# Reading a minibinder interface on a RelE/ParE family toxin

The surface in question combines a β-strand edge with neighboring helices, where hydrophobic side chains lie among charged ones. It belongs to a RelE/ParE family toxin from a type II toxin-antitoxin system, and a 77-residue minibinder covers it mainly with a short strand, the flanking loops and its second helix.

Target sequence: MLRELLRLPRPVVERIQQTVESLSLDPRPPGAKKLTAREGYRVRVGNYRILYLVEDKSKLVRIYRLGDRKDVYR

Starting binder: MSWRERVRRFVAEARAEVERRAAAAGGGSSLPAQLLPADPDSSPLPLVAAPPGSLSPDDRRFVREVIRRYFRLLLEQ

Co-folded model of the target and the binder:
Amino acid sequence: MLRELLRLPRPVVERIQQTVESLSLDPRPPGAKKLTAREGYRVRVGNYRILYLVEDKSKLVRIYRLGDRKDVYR
Amino acid sequence: MSWRERVRRFVAEARAEVERRAAAAGGGSSLPAQLLPADPDSSPLPLVAAPPGSLSPDDRRFVREVIRRYFRLLLEQ
């Protein structure tokens, strides 16, 4: 996860930060989509996708994949 | 102090503050025990997924500030 973030242009990282802050307030926003082929949800940040799990018992959103839409679902 | 040590120290301080807030609330706090990963290189970034009404305004502000400072620290490498 960290290495993926550090490879991105800074403006994209800033948009991802803002999206992450929004998820901490509402983990299932209107733009979130539940995944069909795997567990969790995705949100879009430009051409990038954030894939995450919501663990309601521990009140955590666990971001497990971040990547370009072409690559993130592999 | 190295960048990685600064990150670990920040994470430890944030987790300690979460524990202090939970203790002050008598176990009724909605803040997660692990707001941030212990090792930024090896684990996913955990985030608080709290219902809007379950965090006090102070706790919401704390979570936002922790996330903002964490990202700023990551970008300072």
């Amino acid at each position: 996860m960290l290495r993926e973030l550090l490879r991105l242009p800074r403006p994209v990282v800033e948009r991802i930060q803002q999206t992450v802050e929004s998820l901490s307030l509402d983990p299932r926003p209107p733009g979130a989509k539940k995944l069909t082929a795997r567990e969790g949800y995705r949100v879009r940040v430009g051409n990038y996708r954030i894939l995450y799990l919501v663990e309601d018992k521990s009140k955590l959103v666990r971001i497990y994949r971040l990547g370009d839409r072409k690559d993130v679902y592999r | 102090m190295s960048w990685r040590e600064r990150v670990r120290r920040f994470v430890a301080e944030a987790r300690a503050e979460v524990e202090r807030r939970a203790a002050a609330a008598g176990g009724g706090s909605s803040l997660p025990a692990q707001l941030l990963p212990a090792d930024p290189d090896s684990s996913p970034l955990p985030l608080v997924a709290a219902p809007p009404g379950s965090l006090s305004p102070d706790d919401r502000r704390f979570v936002r500030e922790v996330i903002r400072r964490y990202f700023r620290l990551l970008l300072e490498q």

All structures and outcomes here come from computational prediction, and none is measured. Each round changes the incumbent, meaning the best design so far, and is judged against it. Residues belong to the binder unless labeled as the target's.

## The strand and the loop after it

Round 1 is L47I, which on its own is predicted to bind about as tightly as the incumbent. Leu47 sits on the strand, hydrogen bonding backbone to backbone with target Val61 and resting against target Val20 and Ile63. Isoleucine keeps the bond and still meets target Val20, but trades target Ile63 for Val61. One aliphatic fit seems as good as the other, and leucine stays.

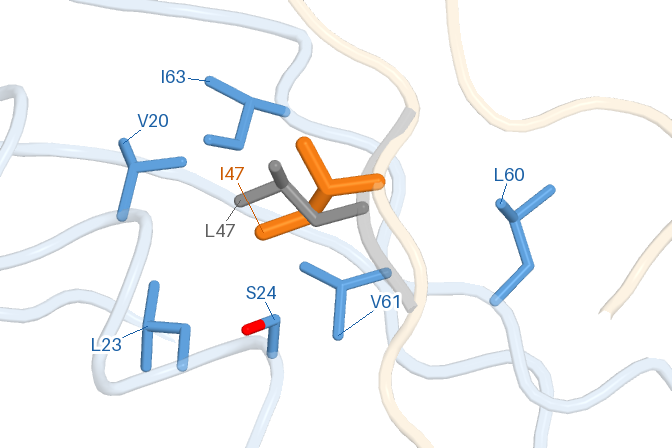
L47I near target Val20, Val61 and Ile63, with the old side chain gray, the new one orange and target residues blue. Only one of the repeated predictions is pictured each time, with dashes for its possible hydrogen bonds; the description keeps to bonds found in a majority of the models.

Round 2 looks at P52K, and the predicted call is no real effect on binding. Loop residue Pro52 only grazes target Leu25. Lysine brushes target Asp26 as well, but forms no salt bridge, so placing an opposite charge nearby apparently isn't enough. Proline is kept.

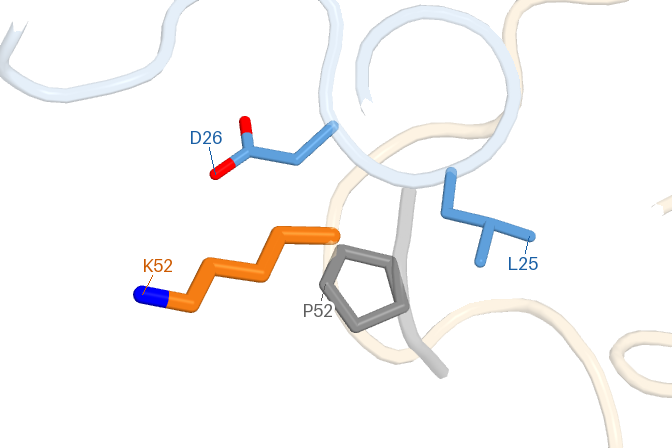
P52K beside target Leu25 and Asp26.

## The second helix and the strand's surroundings

Swapping in P44G+F71A in round 3 is expected to leave a weaker binder. Pro44 lies against target Ile63 and Tyr64, while Phe71, on the second helix, covers target Leu5, Gln17 and Val20. The variant cannot be placed reliably on the target. Glycine loosens a loop and alanine removes a broad hydrophobic face, so either could be responsible.

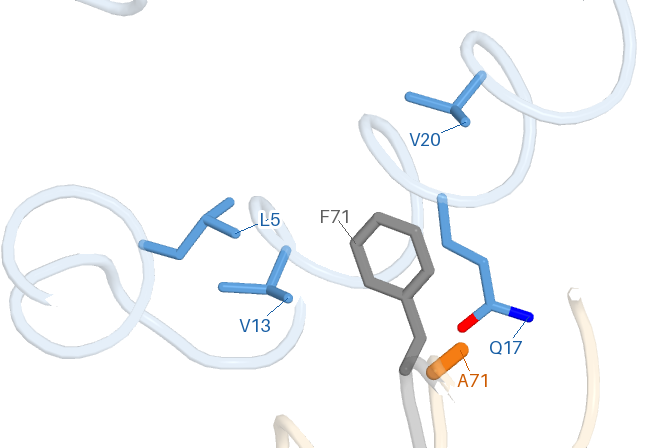
F71A laid onto the earlier design's pose, with target Leu5, Val13, Gln17 and Val20.

As far as predicted binding goes, round 4's V63R+R64P is detrimental. Val63 and Arg64 make only glancing contact with target Ser24 and Glu21, respectively, yet the variant has no dependable bound arrangement. Proline lacks the amide hydrogen needed in mid-helix, making it a natural suspect, though the larger, charged Arg63 may contribute.

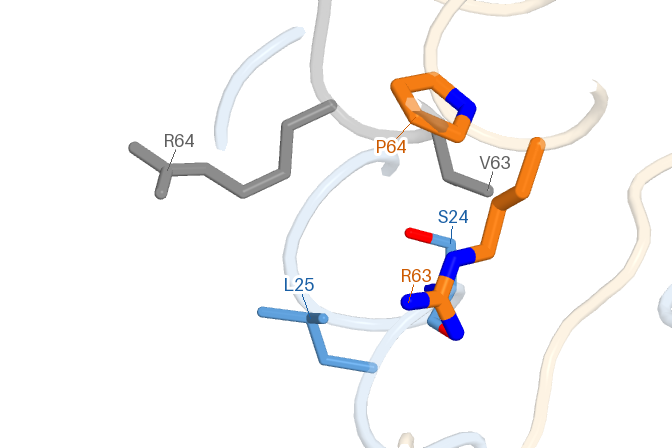
V63R+R64P near target Ser24 and Leu25.

Round 5's mutant, A49E+R68E, is classed as reducing predicted affinity. Ala49 tucks against target Pro27 and Val61 and shares a backbone hydrogen bond with target Lys59, while Arg68 forms a salt bridge with target Glu21. The new contacts are uncertain. Plausibly one glutamate crowds a small nonpolar site and the other repels the target's acid, but their effects can't be separated.

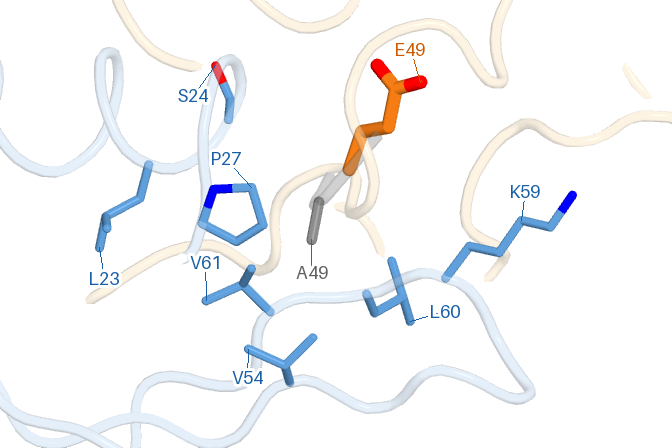
A49E among target Pro27, Lys59, Leu60 and Val61.

In round 6, the modelled affinity of L74F+L75V seems much the same as the incumbent's. Near the helix end, Leu74 touches target Leu2, and phenylalanine extends that to target Leu5 and Leu6. Val75 retains leucine's contact with target Arg10 and Val13, but the backbone hydrogen bond to that arginine goes. Gains and losses may cancel, and the pair isn't adopted.

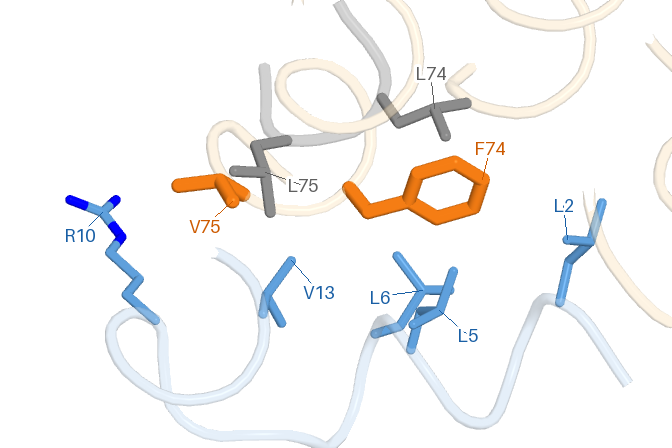
L74F+L75V with target Leu2, Leu5, Leu6, Arg10 and Val13.

Taken alone, round 7's Q34N may well match the incumbent in predicted binding. Both amides merely skim target Leu60 and Arg62 from a loop, so shortening the side chain probably sacrifices little. Gln34 remains.

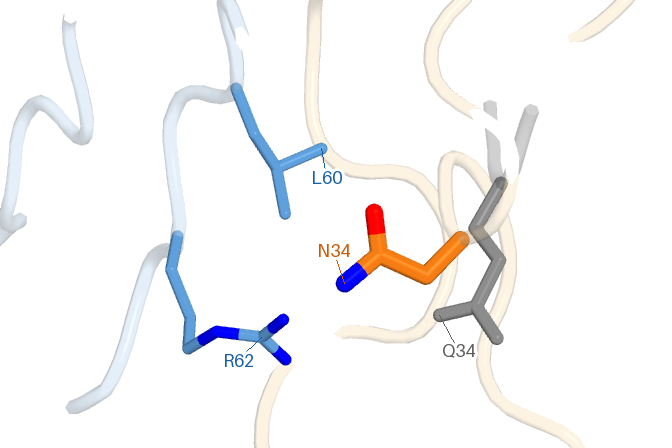
Q34N beside target Leu60 and Arg62.

For L45I+F71V in round 8, the predicted call is reduced binding. Leu45 touches target Met1 and pairs its backbone with target Ile63, and Phe71 spans the target's helical face. No trustworthy complex emerges for the variant. Both replacements are still hydrophobic, which suggests that size or shape matters at one or both positions.

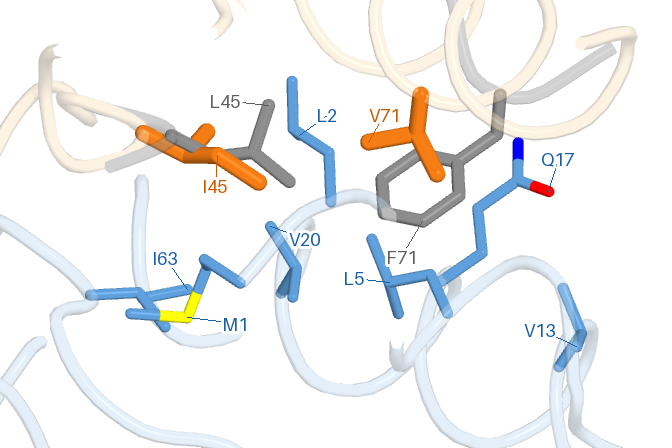
L45I+F71V with target Met1, Leu5, Gln17, Val20 and Ile63.

Round 9 swaps in L74R+L75I, leaving what is computed to be a weaker binder. The leucines lie against target Leu2, Arg10 and Val13, but where their replacements settle is unclear. Since the hydrophobic pair in round 6 is tolerated, putting a charge beside the target's leucines is the likelier problem, although L74R is not tested alone.

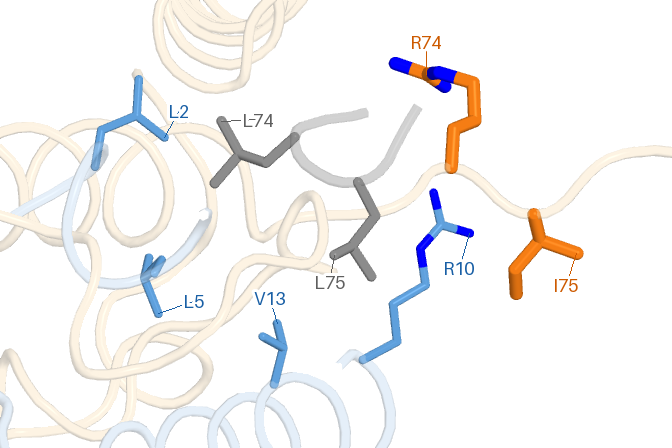
L74R+L75I laid onto the earlier design's pose, near target Leu2, Leu5, Arg10 and Val13.

For binding the target, round 10's I67R is predicted to be detrimental. Ile67 leans on target Glu21, so arginine might seem a natural partner, but the variant finds no convincing placement. Glutamate has a nonpolar stem as well as a charged tip, and this helix position may need compact packing more than an opposite charge.

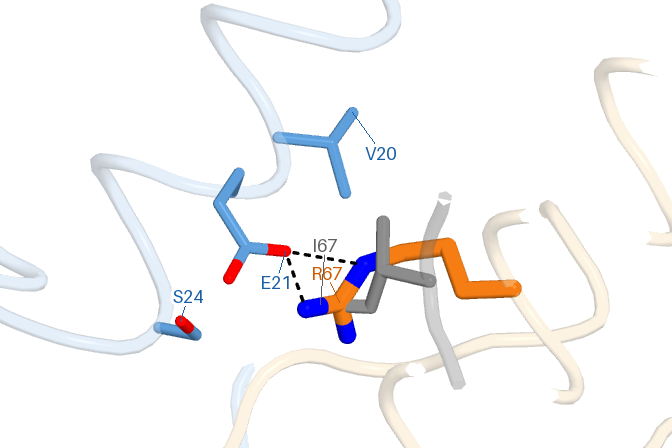
I67R near target Val20, Glu21 and Ser24.

## The loops on either side of the strand

Round 11's P52V is classed as neutral for predicted affinity. Proline's faint touch on target Leu25 gives way to a valine with no consistent target contact. Together with the lysine result, this suggests a permissive position at the rim. The starting design is still the incumbent.

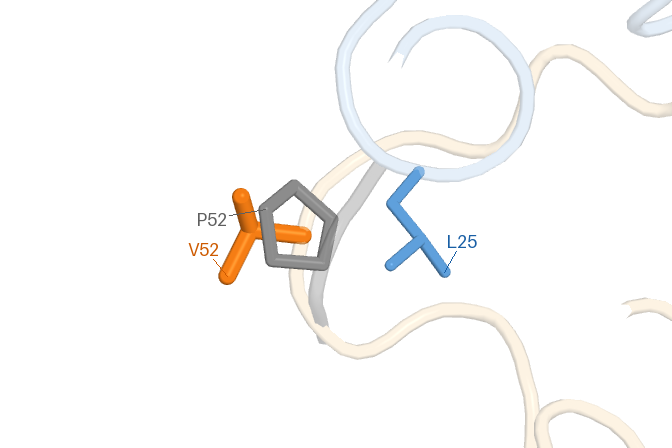
P52V beside target Leu25.

With P44E in round 12, computed affinity appears higher than the incumbent's. Proline sits against target Ile63 and Tyr64, whereas glutamate keeps the tyrosine contact and forms a salt bridge with target Arg62. Elsewhere, Asp41 gains a salt bridge to target Arg3 and Leu47 reaches target Val61, although Arg4 approaches the like-charged target Arg3 and Trp3 leaves target Leu2. Matching an acidic loop to the target's arginines plausibly outweighs those costs. P44E is carried forward.

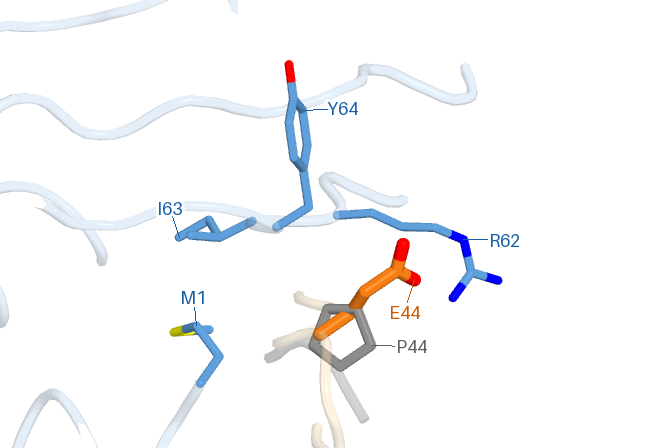
P44E with target Met1, Arg62, Ile63 and Tyr64.

## Along the target's helices

Taken as a pair, round 13's P40S+I67Y is predicted to bind less tightly than the new incumbent. Pro40 hardly reaches target Leu2, while Ile67 now fits against target Val20 and Glu21. The variant's bound geometry is unresolved. Tyrosine, like arginine earlier, may be too large for position 67, though the loop change could also matter.

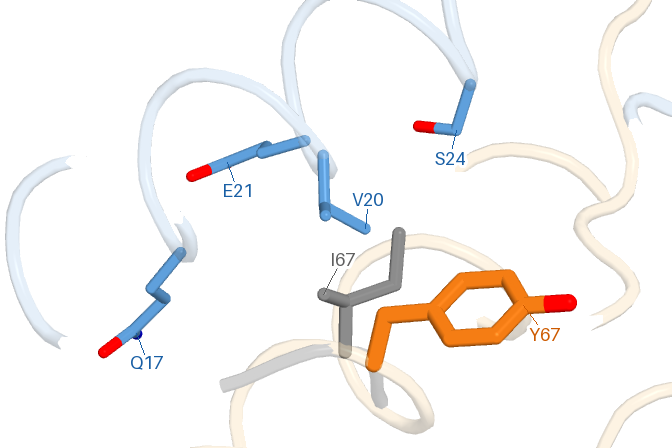
I67Y among target Gln17, Val20, Glu21 and Ser24.

Round 14 looks at R68V, and the prediction is that it reduces binding. Arg68 both lies along target Glu21 and pairs with its charge. Valine is short, uncharged and less suited to a helix. Without a reliable complex the cause is an inference, but losing that pairing would also fit round 5.

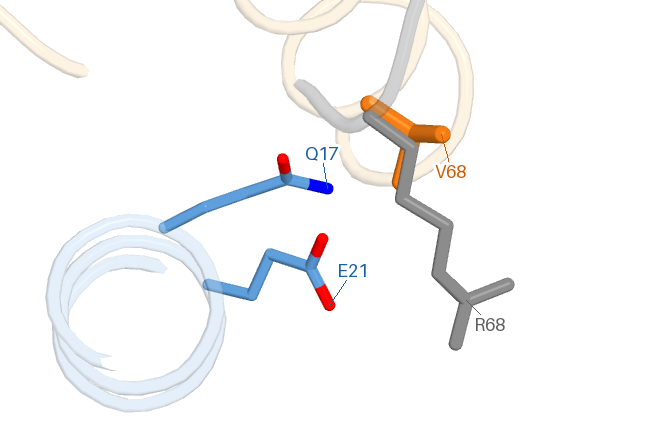
R68V near target Gln17 and Glu21.

Putting in A50V for round 15 is expected to weaken binding. This loop position keeps its backbone hydrogen bond with target Ser24, but Leu47 loses its packing against target Val61 and Ile67 leaves target Val20, while Val63 picks up target Leu25. The extra bulk seemingly shifts the neighboring strand and helix.

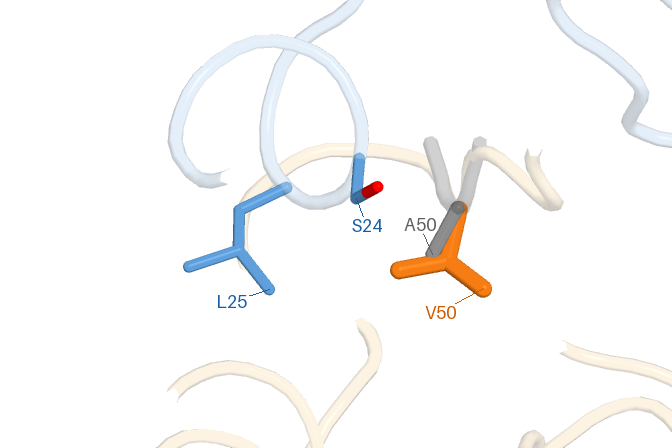
A50V beside target Ser24 and Leu25.

As far as modelled binding goes, round 16's F71L+Q77R is strongly detrimental. Phe71 contacts target Leu5, Val13, Gln17 and Val20 in the incumbent, whereas terminal Gln77 just skirts target Arg3 and Leu6. The variant has no well-defined position on the target. Losing the ring fits the earlier results at 71, but a new positive charge near target Arg3 could add to the damage.

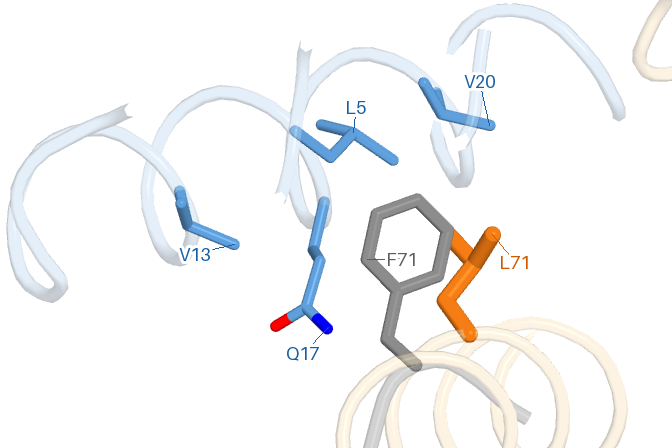
F71L with target Leu5, Val13, Gln17 and Val20.

## The strand and the loop leading into it

Round 17's mutant, L47Y, is classed as lowering predicted affinity. Leucine nestles among target Val20, Val61 and Ile63. Tyrosine instead meets target Ser24 and Val61 and loses the backbone hydrogen bond to the latter. The bridge from Asp41 to target Arg3 also disappears, as does Glu44's contact with target Tyr64. The ring is probably too large to fit with the strands properly paired.

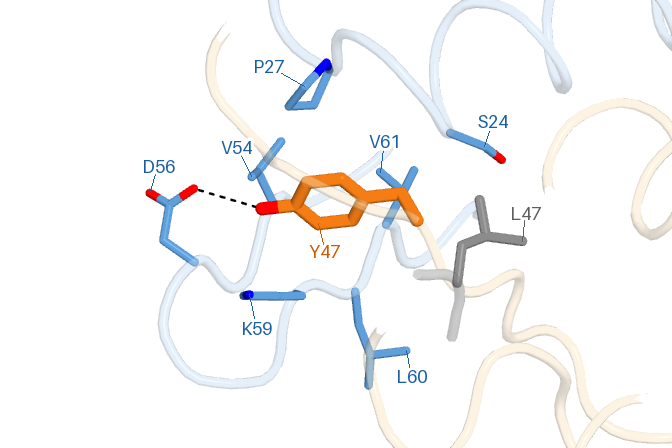
L47Y with the old binder laid onto the new pose, near target Ser24, Pro27 and Val61.

In round 18, P40A+S42K seems to have lower computed affinity than the incumbent. Alanine grazes target Leu2 just as proline does, while Lys42 gives up serine's light touch on target Met1 and Leu2. Between them, Asp41 loses its salt bridge to target Arg3. Either an altered loop shape or the added positive charge could explain that.

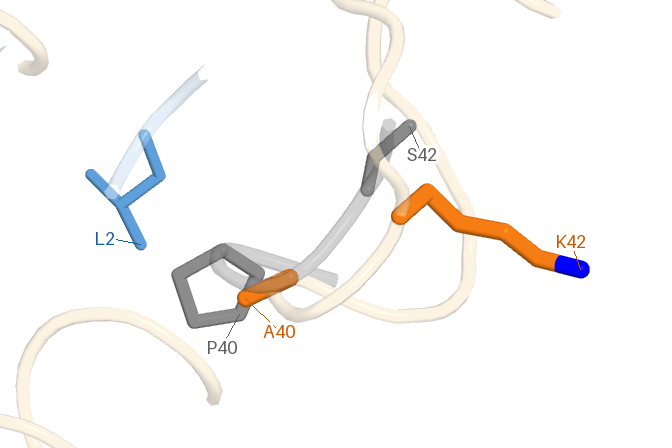
P40A+S42K beside target Leu2.

Taken together, round 19's L47V+V48P is predicted to bind far more tightly than the incumbent. Val47 keeps the packing against target Val20 and Val61 and the backbone bond to the latter, but no longer reaches target Ile63. Pro48 gives up Val48's backbone hydrogen bond to target Ser24 and only brushes the target. Meanwhile, Ser29 gains a backbone hydrogen bond to target Lys59, Gln34 settles on target Leu60, and Pro37 meets target Leu2.

The local contacts don't explain so large a gain. Valine's liking for strands and proline's rigidity may favor the bound shape, but neither change is isolated. Both are carried forward.

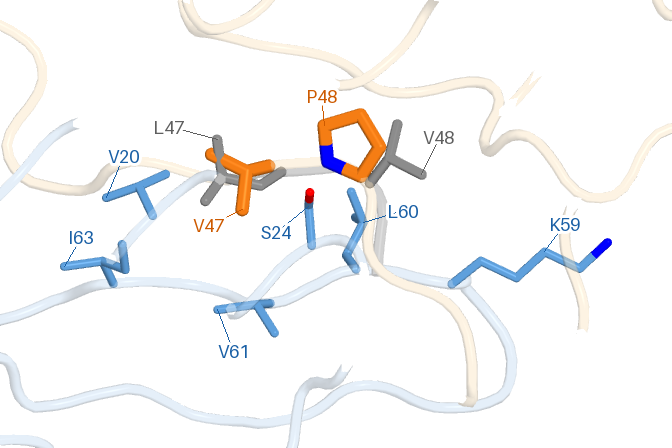
L47V+V48P with target Val20, Ser24, Lys59, Leu60, Val61 and Ile63.

## The interface as a whole

The best design overall is P44E+L47V+V48P, which has a confidently modelled interface and is predicted to bind far better than the start.

Final binder: MSWRERVRRFVAEARAEVERRAAAAGGGSSLPAQLLPADPDSSELPVPAAPPGSLSPDDRRFVREVIRRYFRLLLEQ

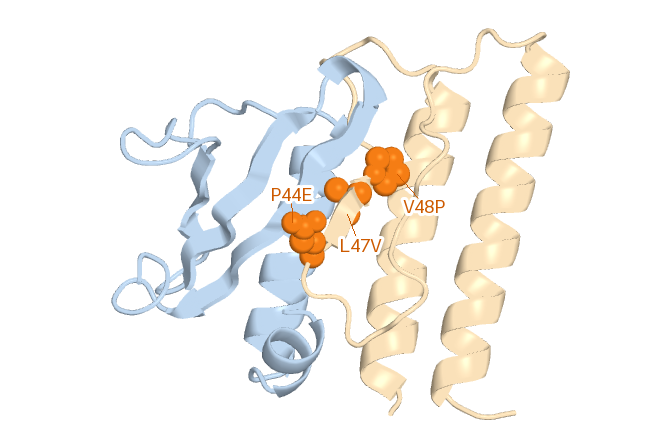
The whole final complex, with the target pale blue, the binder pale orange and the side chains changed by P44E+L47V+V48P as orange spheres.

The predictions favor a binder that pairs its backbone with the target's strand through positions 45, 47 and 49. They prefer an aliphatic residue over tyrosine at 47, best as valine alongside Pro48, and alanine at 50 and probably 49. In the preceding loop they favor acids, with Glu44 facing target Arg62 and Asp41 facing target Arg3. Positions 34 and 52 tolerate the changes tried.

On the second helix, they favor compact Ile67, aromatic Phe71 and hydrophobic residues at 74 and 75, although the evidence for the last three positions comes entirely from paired changes. Arginine is preferred at 68, with the caveat that in the final complex it rests on target Gln17 while Arg64 bridges to target Glu21. They argue against extra bulk at 47, 50 or 67 and, more tentatively, against shrinking Phe71, putting proline inside the helix, or adding charge at 42, 49 or 74.